Interviewer: The target is a putative transcriptional regulator from Cyanophyceae, possibly one domain of it.
Target sequence: MNNHNQRLSSGIGERLVQLRGKRSRQTFAELLGIGARTLVRYEKEERLPDAELLARVCQTFEADPTWLLMGRYPQRPTVAIPRYDLEAAAGPGTFLEAEAAIDALNLDLDWIEQELNVNPQDAGLLTVRGDSMEPTLNNGDTVLFTHKLPDPLQEGIYLIRCNALLMVKRLLPQPGKTLLIASDNSAYPPFPISEQIDPDDFAILGRVVWSGRKLRG
Starting binder sequence: SEARARRRFIQLVRNAYRTGYGVGSLARRFRDAEEFIEFLRSARDEGDISEEEFRQFEEMVRRWAARR

Predicted starting complex, target first:
Amino acid sequence: MNNHNQRLSSGIGERLVQLRGKRSRQTFAELLGIGARTLVRYEKEERLPDAELLARVCQTFEADPTWLLMGRYPQRPTVAIPRYDLEAAAGPGTFLEAEAAIDALNLDLDWIEQELNVNPQDAGLLTVRGDSMEPTLNNGDTVLFTHKLPDPLQEGIYLIRCNALLMVKRLLPQPGKTLLIASDNSAYPPFPISEQIDPDDFAILGRVVWSGRKLRG
Amino acid sequence: SEARARRRFIQLVRNAYRTGYGVGSLARRFRDAEEFIEFLRSARDEGDISEEEFRQFEEMVRRWAARR
């Protein structure tokens, strides 16, 4: 029931609060190029942001404009998940930089969040190369990975960087806090993280949670 | 976007802290440990990591740098 001073609420303020998350109002306002006091007024819906600011919010925080303005997605909300090229993203110090993404795929938001249990902001896509993970993953398969790793680390398929190369491998935690790197194709023997792998050139970039394969039509 | 890339990098720092792997690989993005720590301080100041996370990650980076 509306209160005595009936004023239609847009809901934009509440969604701005959701986008701000754990950031302070001062930090969030600075990212948007406005004063913190002005942001408070927007969040309390005492003032409506203009279209230019709403566009900046969407660009800066990758928010869906329909959601921001209307409080709902189109019939089935989607999210753009960046797709990476393993070869372009490889190299010293490269960790899937923004410019390393080659494009993005719009995927169903509910599927990512509910079925895969992945925060879409942590998600990425890439194409499998080579045969080392056959039959689990074939050359040309697309995998979806999340940068958020389980704690503690569990057996699974991961995106790793090893000696400046990006690869998809099965990781097997071992007693004594060692880690075995395995290929599902038995032609490729497993190996431990050892003196042959420079520890400064090894990183676990994400966990693979889904794969898809284009079949010949 | 640069916001997604920043979030991704911060998640990789969390992964390194939790697993014990990768701090050296991440450090290659920076000239030295102090530049890395300044990035982490900026991330805390912008609300991307908590104060406790900043202390944890700073200690991790300094321990790695000291072991060279």
Structures and binding outcomes here both come from a structure prediction model; no assay has tested them. What about the first variant, asparagine 15 to arginine with tyrosine 21 to phenylalanine?

Designer: In the binder's first helix, Asn15 hydrogen-bonds to the backbone of the target's His147 and packs against Leu149. Tyr21, in the loop that follows, hydrogen-bonds to the backbone of Lys177 and lies against Leu179, Ile193 and Phe202. The pair is a predicted loss, so the starting design stays the reference. The model finds no trustworthy placement for the variant. Arginine may be too long and charged for the spot asparagine fills, but the two changes cannot be separated.

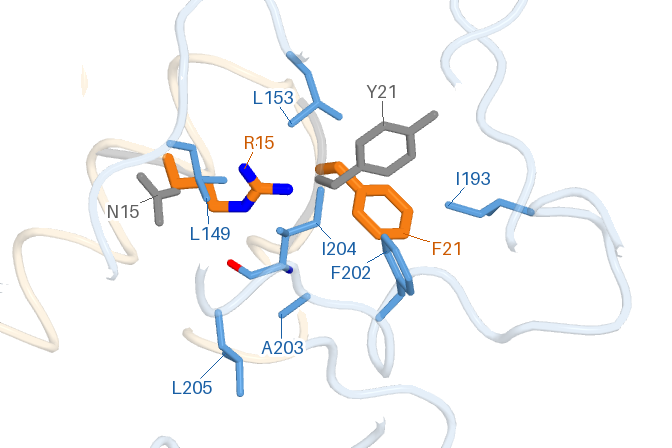
Asparagine 15 to arginine and tyrosine 21 to phenylalanine, laid onto the earlier pose near the target's Leu149, Ile193 and Phe202, with old side chains gray, new ones orange and target residues blue. Dashes in these pictures mark polar contacts in a single prediction; the text follows the consensus of the predictions, so the two can differ.

Interviewer: Next, arginine 7 to histidine together with glutamine 11 to lysine. What do those residues do?

Designer: Both are in helix 1. Arg7 packs on the target's Gln121 and forms a salt bridge with Asp122, while Gln11 rests on His147 and Lys148. The pair is predicted to be deleterious, and the reference is unchanged. Again the pose is too uncertain to read contacts from. One plausible factor is that Lys11 brings a positive charge up to the target's own Lys148.

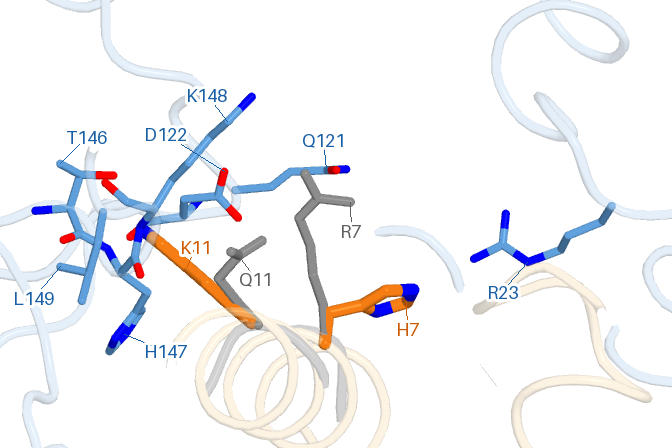
Arginine 7 to histidine and glutamine 11 to lysine, laid onto the earlier pose near the target's Asp122, His147 and Lys148.

Interviewer: Then a single change, arginine 8 to alanine. What is at stake?

Designer: A good deal, on paper. Arg8, in helix 1, hydrogen-bonds to the target's Tyr84 and to the backbone of Leu96, and packs on Tyr84, Leu96, Glu97 and His147. Even so, the modelled interface improves, and Ala8 enters the reference. Alanine keeps only the packing on His147, so the contacts do not explain the gain.

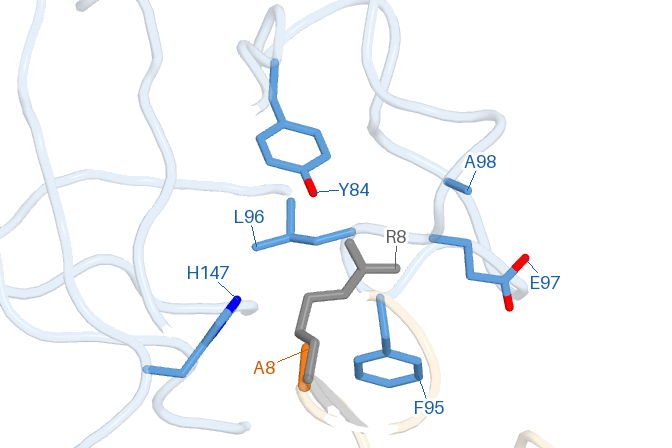
Arginine 8 to alanine, near the target's Tyr84, Leu96, Glu97 and His147.

Interviewer: On that new reference, arginine 18 becomes tyrosine. What does the arginine touch?

Designer: Arg18, near the end of helix 1, hydrogen-bonds to the backbone of the target's Leu149 and packs on Asp151. Swapping it is a predicted loss, and the arginine stays. Tyr18 makes no lasting contact with the target. It also lacks the positive charge that probably suits Asp151.

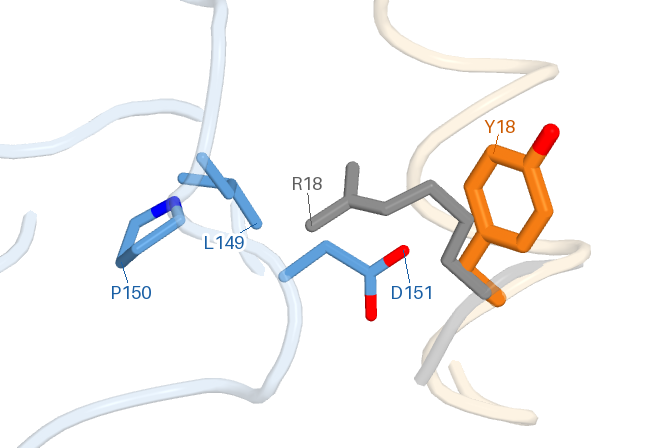
Arginine 18 to tyrosine, near the target's Leu149, Pro150 and Asp151.

Interviewer: What if three residues turn greasy at once: alanine 5 to leucine, arginine 18 to phenylalanine and arginine 28 to leucine?

Designer: Ala5, in helix 1, only grazes the target's Leu96 and Ala98. Arg18 has the contacts just described, and Arg28, in helix 2, forms a salt bridge with Asp201. The modelled interface deteriorates badly, so the reference holds. No reliable pose emerges. Two positive charges facing aspartates are gone, which likely hurts, though no single change can be blamed.

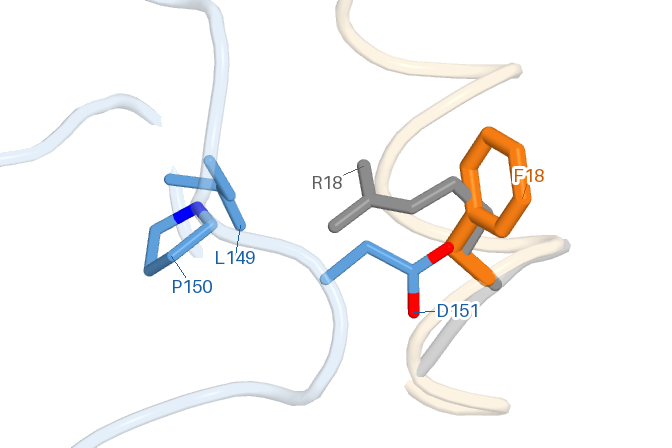
Arginine 18 to phenylalanine, laid onto the earlier pose near the target's Leu149, Pro150 and Asp151.

Interviewer: Back to position 11, with glutamine 11 to asparagine. How does that compare?

Designer: Gln11 still packs on the target's His147 and Lys148. The shorter residue is predicted to be deleterious and is not kept. Asn11 gains a hydrogen bond to Asp122 and holds on to His147, but loses Lys148. Its shorter reach may be the reason.

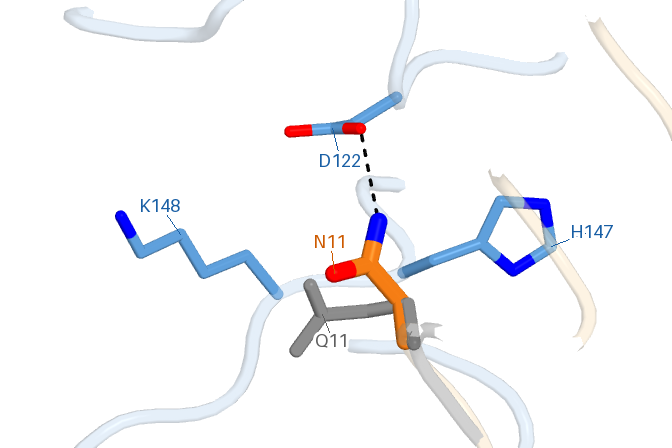
Glutamine 11 to asparagine, near the target's Asp122, His147 and Lys148.

Interviewer: Another triple: arginine 4 to proline, arginine 18 to tyrosine and glycine 24 to alanine. What do the originals contribute?

Designer: Arg4, early in helix 1, packs on the target's Pro82 and Gln121 and hydrogen-bonds to the backbone of Pro120, Gln121 and Ala123. Arg18 reaches Leu149 and Asp151 as before, and Gly24, in helix 2, lightly meets Asp200. The result is a large predicted loss, leaving the reference as it was. The model cannot settle on a pose. Proline's side chain cannot make arginine's hydrogen bonds, and tyrosine 18 already did poorly alone; the glycine's share is unknown.

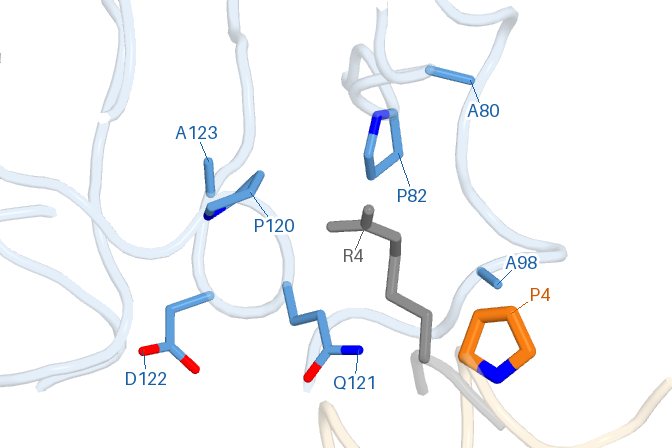
Arginine 4 to proline, near the target's Pro82, Pro120, Gln121 and Ala123.

Interviewer: And glutamine 11 to arginine with threonine 19 to serine?

Designer: Gln11 has its usual packing on His147 and Lys148; Thr19, at the end of helix 1, makes slight contact with the target's Leu149 and Leu153. This pair is predicted to be strongly deleterious and is dropped. No dependable pose is available. As with lysine, a positive charge at position 11 probably sits poorly beside Lys148, though serine's effect is not isolated.

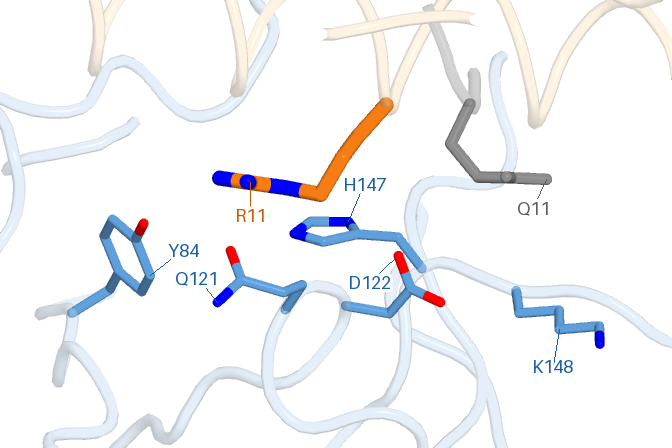
Glutamine 11 to arginine, near the target's Asp122, His147 and Lys148.

Interviewer: Next come leucine 12 to serine and arginine 29 to phenylalanine. Where do these sit?

Designer: Leu12, in helix 1, packs on the target's Phe95 and Leu205. Arg29, in helix 2, forms a salt bridge with Glu97. The modelled interface deteriorates, and neither change is adopted. The pose is unclear here too. Small, polar serine probably cannot replace leucine against two nonpolar residues, but phenylalanine may share the blame.

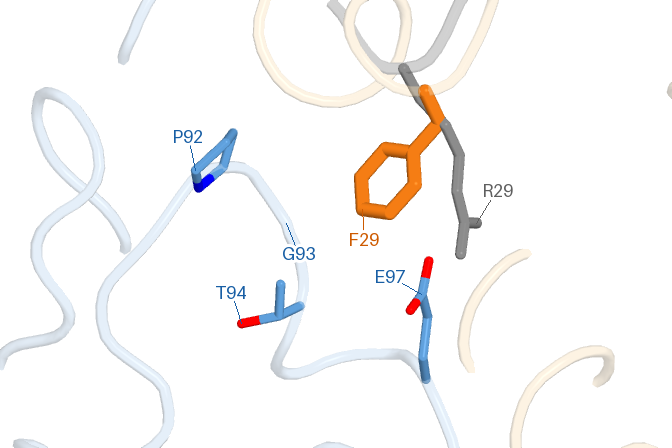
Arginine 29 to phenylalanine, near the target's Pro92, Thr94 and Glu97.

Interviewer: Now glutamate 2 to isoleucine, arginine 18 to histidine and glycine 22 to alanine. Are those important contacts?

Designer: Two are faint: Glu2, at the start of helix 1, brushes the target's Ala98, and Gly22, in the loop, brushes Phe202 and Ala203. Arg18 is the stronger one, with Leu149 and Asp151. Together the changes bring a severe predicted loss, and the reference stands. There is no trustworthy pose. Histidine is shorter than arginine and less reliably charged, which may weaken the approach to Asp151, but the three effects are tangled.

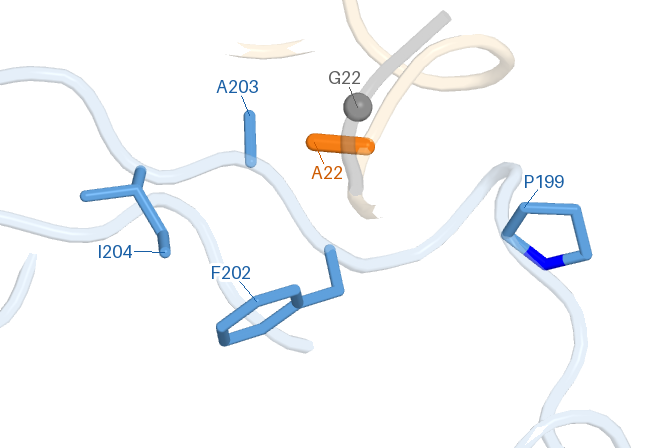
Glycine 22 to alanine, near the target's Pro199, Phe202 and Ala203.

Interviewer: Position 21 returns, as tyrosine 21 to tryptophan. What does the tyrosine do in the current reference?

Designer: It hydrogen-bonds to the backbone of the target's Lys177 and Leu179, and packs on Leu179, Ile193 and Phe202. The change is predicted to be beneficial, so Trp21 is carried forward. Tryptophan gives up both hydrogen bonds but keeps all three packing partners. Its larger aromatic surface probably suits this nonpolar patch.

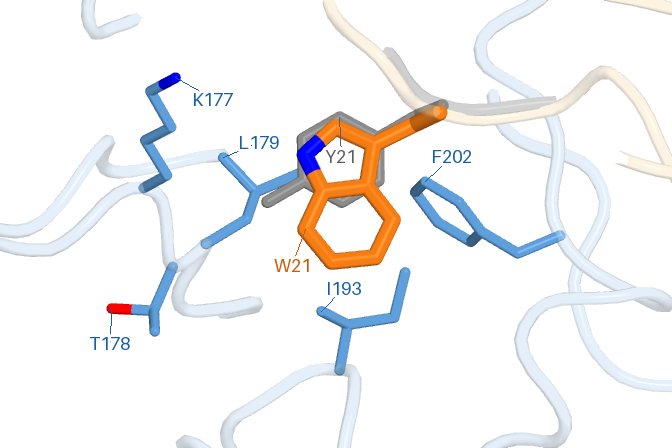
Tyrosine 21 to tryptophan, near the target's Lys177, Leu179, Ile193 and Phe202.

Interviewer: Then glutamine 11 to glutamate, paired with arginine 31 to glutamate. What changes hands?

Designer: Gln11 packs on the target's His147 and Lys148, while Arg31, in a loop, has no steady contact. Together they are a predicted gain, and both join the reference. Glu11 keeps that packing, though it sits near the like-charged Asp122. Glu31 still touches nothing, and Ala5 now packs on Ala98. A negative charge beside Lys148 is the likeliest help, but the pair was not split.

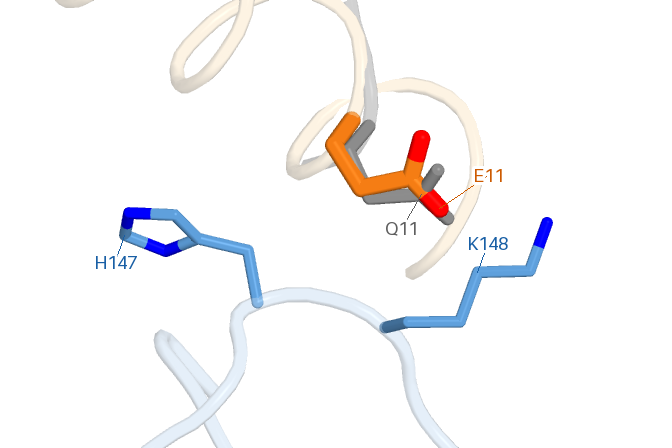
Glutamine 11 to glutamate, near the target's His147 and Lys148.

Interviewer: What about replacing that new residue, glutamate 11 to tyrosine?

Designer: Glu11 packs on His147 and Lys148 with Asp122 close by. The modelled interface deteriorates sharply, and glutamate remains. Tyr11 actually hydrogen-bonds to Asp122 and packs on all three residues. Elsewhere, however, Ala5 loses Ala98, Arg28 loses a hydrogen bond to the backbone of Asp200, and Trp64 loses its packing there. Losing the negative charge near Lys148 may also count.

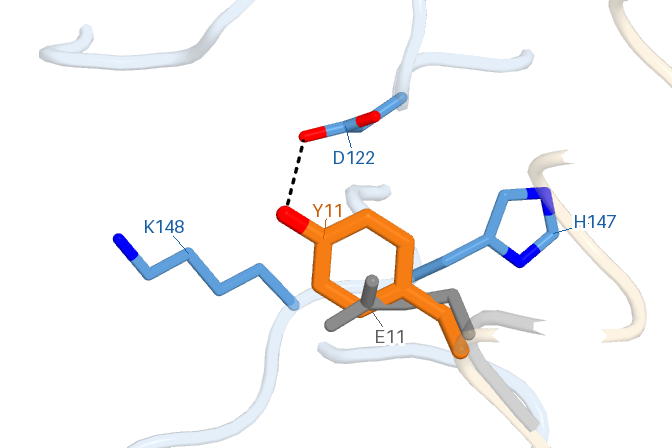
Glutamate 11 to tyrosine, near the target's Asp122, His147 and Lys148.

Interviewer: Let's move to helix 4, with tryptophan 64 to phenylalanine. What does Trp64 hold?

Designer: It hydrogen-bonds to the target's Asp200 and packs on it. The change is predicted to be neutral, so the reference keeps tryptophan. Phe64 hardly meets Asp200 and cannot form that hydrogen bond. Arg28 picks up packing on Asp200, while Ala5 loses Glu97 and Ala98. The gain at Arg28 may offset what is lost.

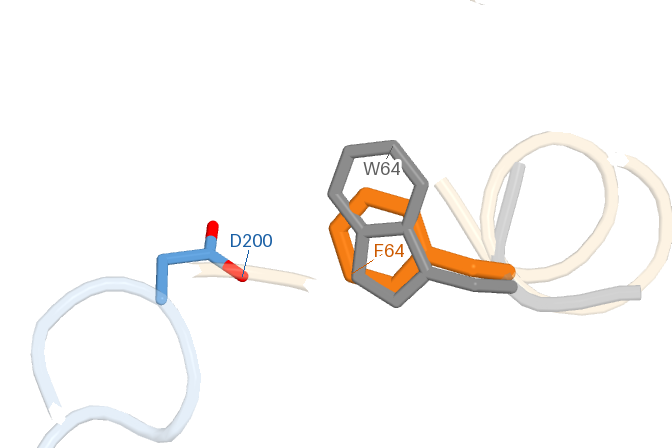
Tryptophan 64 to phenylalanine, near the target's Asp200.

Interviewer: Another triple: arginine 7 to histidine, serine 25 to isoleucine and arginine 29 to lysine. What are the starting contacts?

Designer: Arg7 packs on the target's Gln121 and pairs with Asp122. Ser25, in helix 2, hydrogen-bonds to Arg161 and, backbone to backbone, to Asp200. Arg29 packs on Glu97 and forms a salt bridge with it. The modelled interface improves, and all three changes are carried forward. His7 keeps Gln121 and hydrogen-bonds to Asp122. Ile25 packs on Arg161, Asp201, Phe202 and Ala203, whereas Lys29 has no steady contact. Arg18 gains a salt bridge with Asp151, and Gly22 a backbone hydrogen bond with Phe202; Arg4 loses two hydrogen bonds. Isoleucine's nonpolar match to Phe202 and Ala203 is a reasonable explanation, not an isolated one.

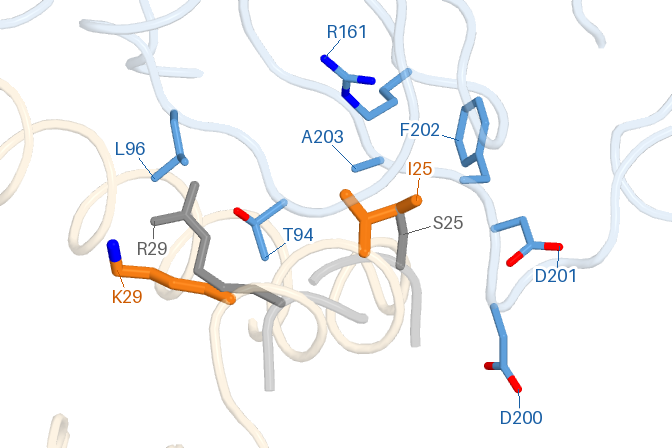
Serine 25 to isoleucine and arginine 29 to lysine, near the target's Arg161, Asp201, Phe202 and Ala203.

Interviewer: Now arginine 18 to lysine with tryptophan 21 to leucine. Is the charge at 18 enough?

Designer: Arg18 hydrogen-bonds to the backbone of the target's Leu149 and Pro150, and both packs on and pairs with Asp151. Trp21 covers Leu179, Ile193 and Phe202. The double change is a predicted loss, and the reference is retained. Lys18 keeps Leu149 and the packing on Asp151, but not Pro150 or the salt bridge. Leu21 meets only Pro199 and Phe202. Leucine's smaller, non-aromatic side chain probably covers less of the patch, though lysine may contribute.

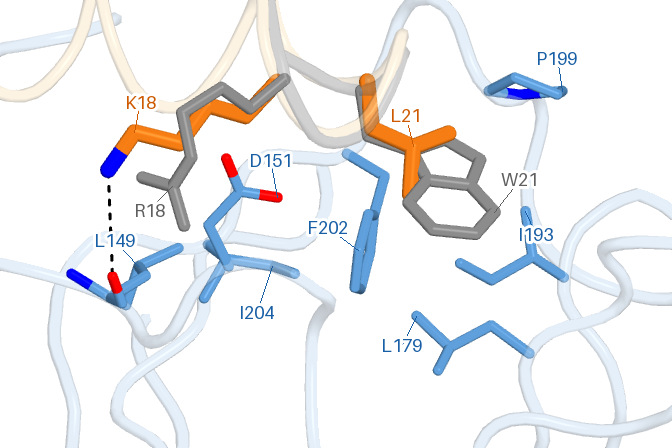
Arginine 18 to lysine and tryptophan 21 to leucine, near the target's Leu149, Asp151, Ile193 and Phe202.

Interviewer: And arginine 4 to asparagine?

Designer: Arg4 packs on the target's Pro82 and Gln121 and hydrogen-bonds to the backbone of Pro120 and Ala123. Shortening it is predicted to be deleterious, so arginine stays. Asn4 only skims Gln121, and Arg18 loses its salt bridge with Asp151. Asparagine is probably too short to replace arginine's contacts.

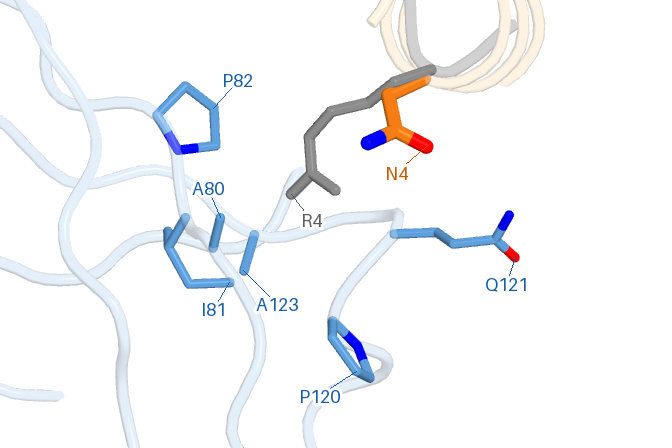
Arginine 4 to asparagine, near the target's Pro82, Pro120, Gln121 and Ala123.

Interviewer: So which design ends up best?

Designer: The reference that carries histidine 7, alanine 8, glutamate 11, tryptophan 21, isoleucine 25, lysine 29 and glutamate 31. It is predicted to be far better than the starting design, with a confidently modelled interface.
Best design sequence: SEARARHAFIELVRNAYRTGWGVGILARKFEDAEEFIEFLRSARDEGDISEEEFRQFEEMVRRWAARR

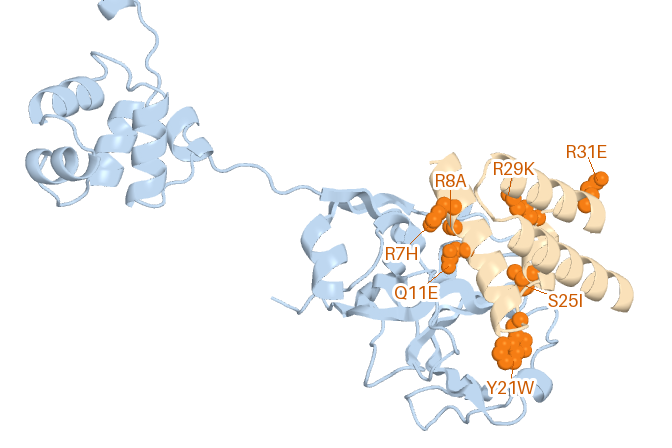
The whole final complex, with the target pale blue, the binder pale orange and the side chains that differ from the start shown as orange spheres.

Interviewer: What does this target want from a binder?

Designer: The predictions favor a few well-matched positions. Position 4 wants arginine, long enough to reach the backbone of Pro120 and Ala123; asparagine fails alone. Position 18 also wants arginine, beside Asp151. Tyrosine fails there alone, while phenylalanine, histidine and lysine appear only in losing combinations.

Position 21 wants a broad aromatic against Leu179, Ile193 and Phe202. Tryptophan beats tyrosine; phenylalanine and leucine lost in company, so their own effects are less certain. Position 11 favors glutamate beside Lys148. Avoid lysine or arginine there, with the caution that each was tried alongside another change, and avoid asparagine and tyrosine, which lost alone.

Nonpolar isoleucine at 25 and histidine at 7 look favorable, but they arrived together, and histidine 7 had earlier lost alongside lysine 11. Alanine at 8 is a reminder that more contacts do not guarantee a better prediction. Position 64 tolerates phenylalanine. Keeping leucine 12 and arginine 28 is sensible, though neither was tested alone.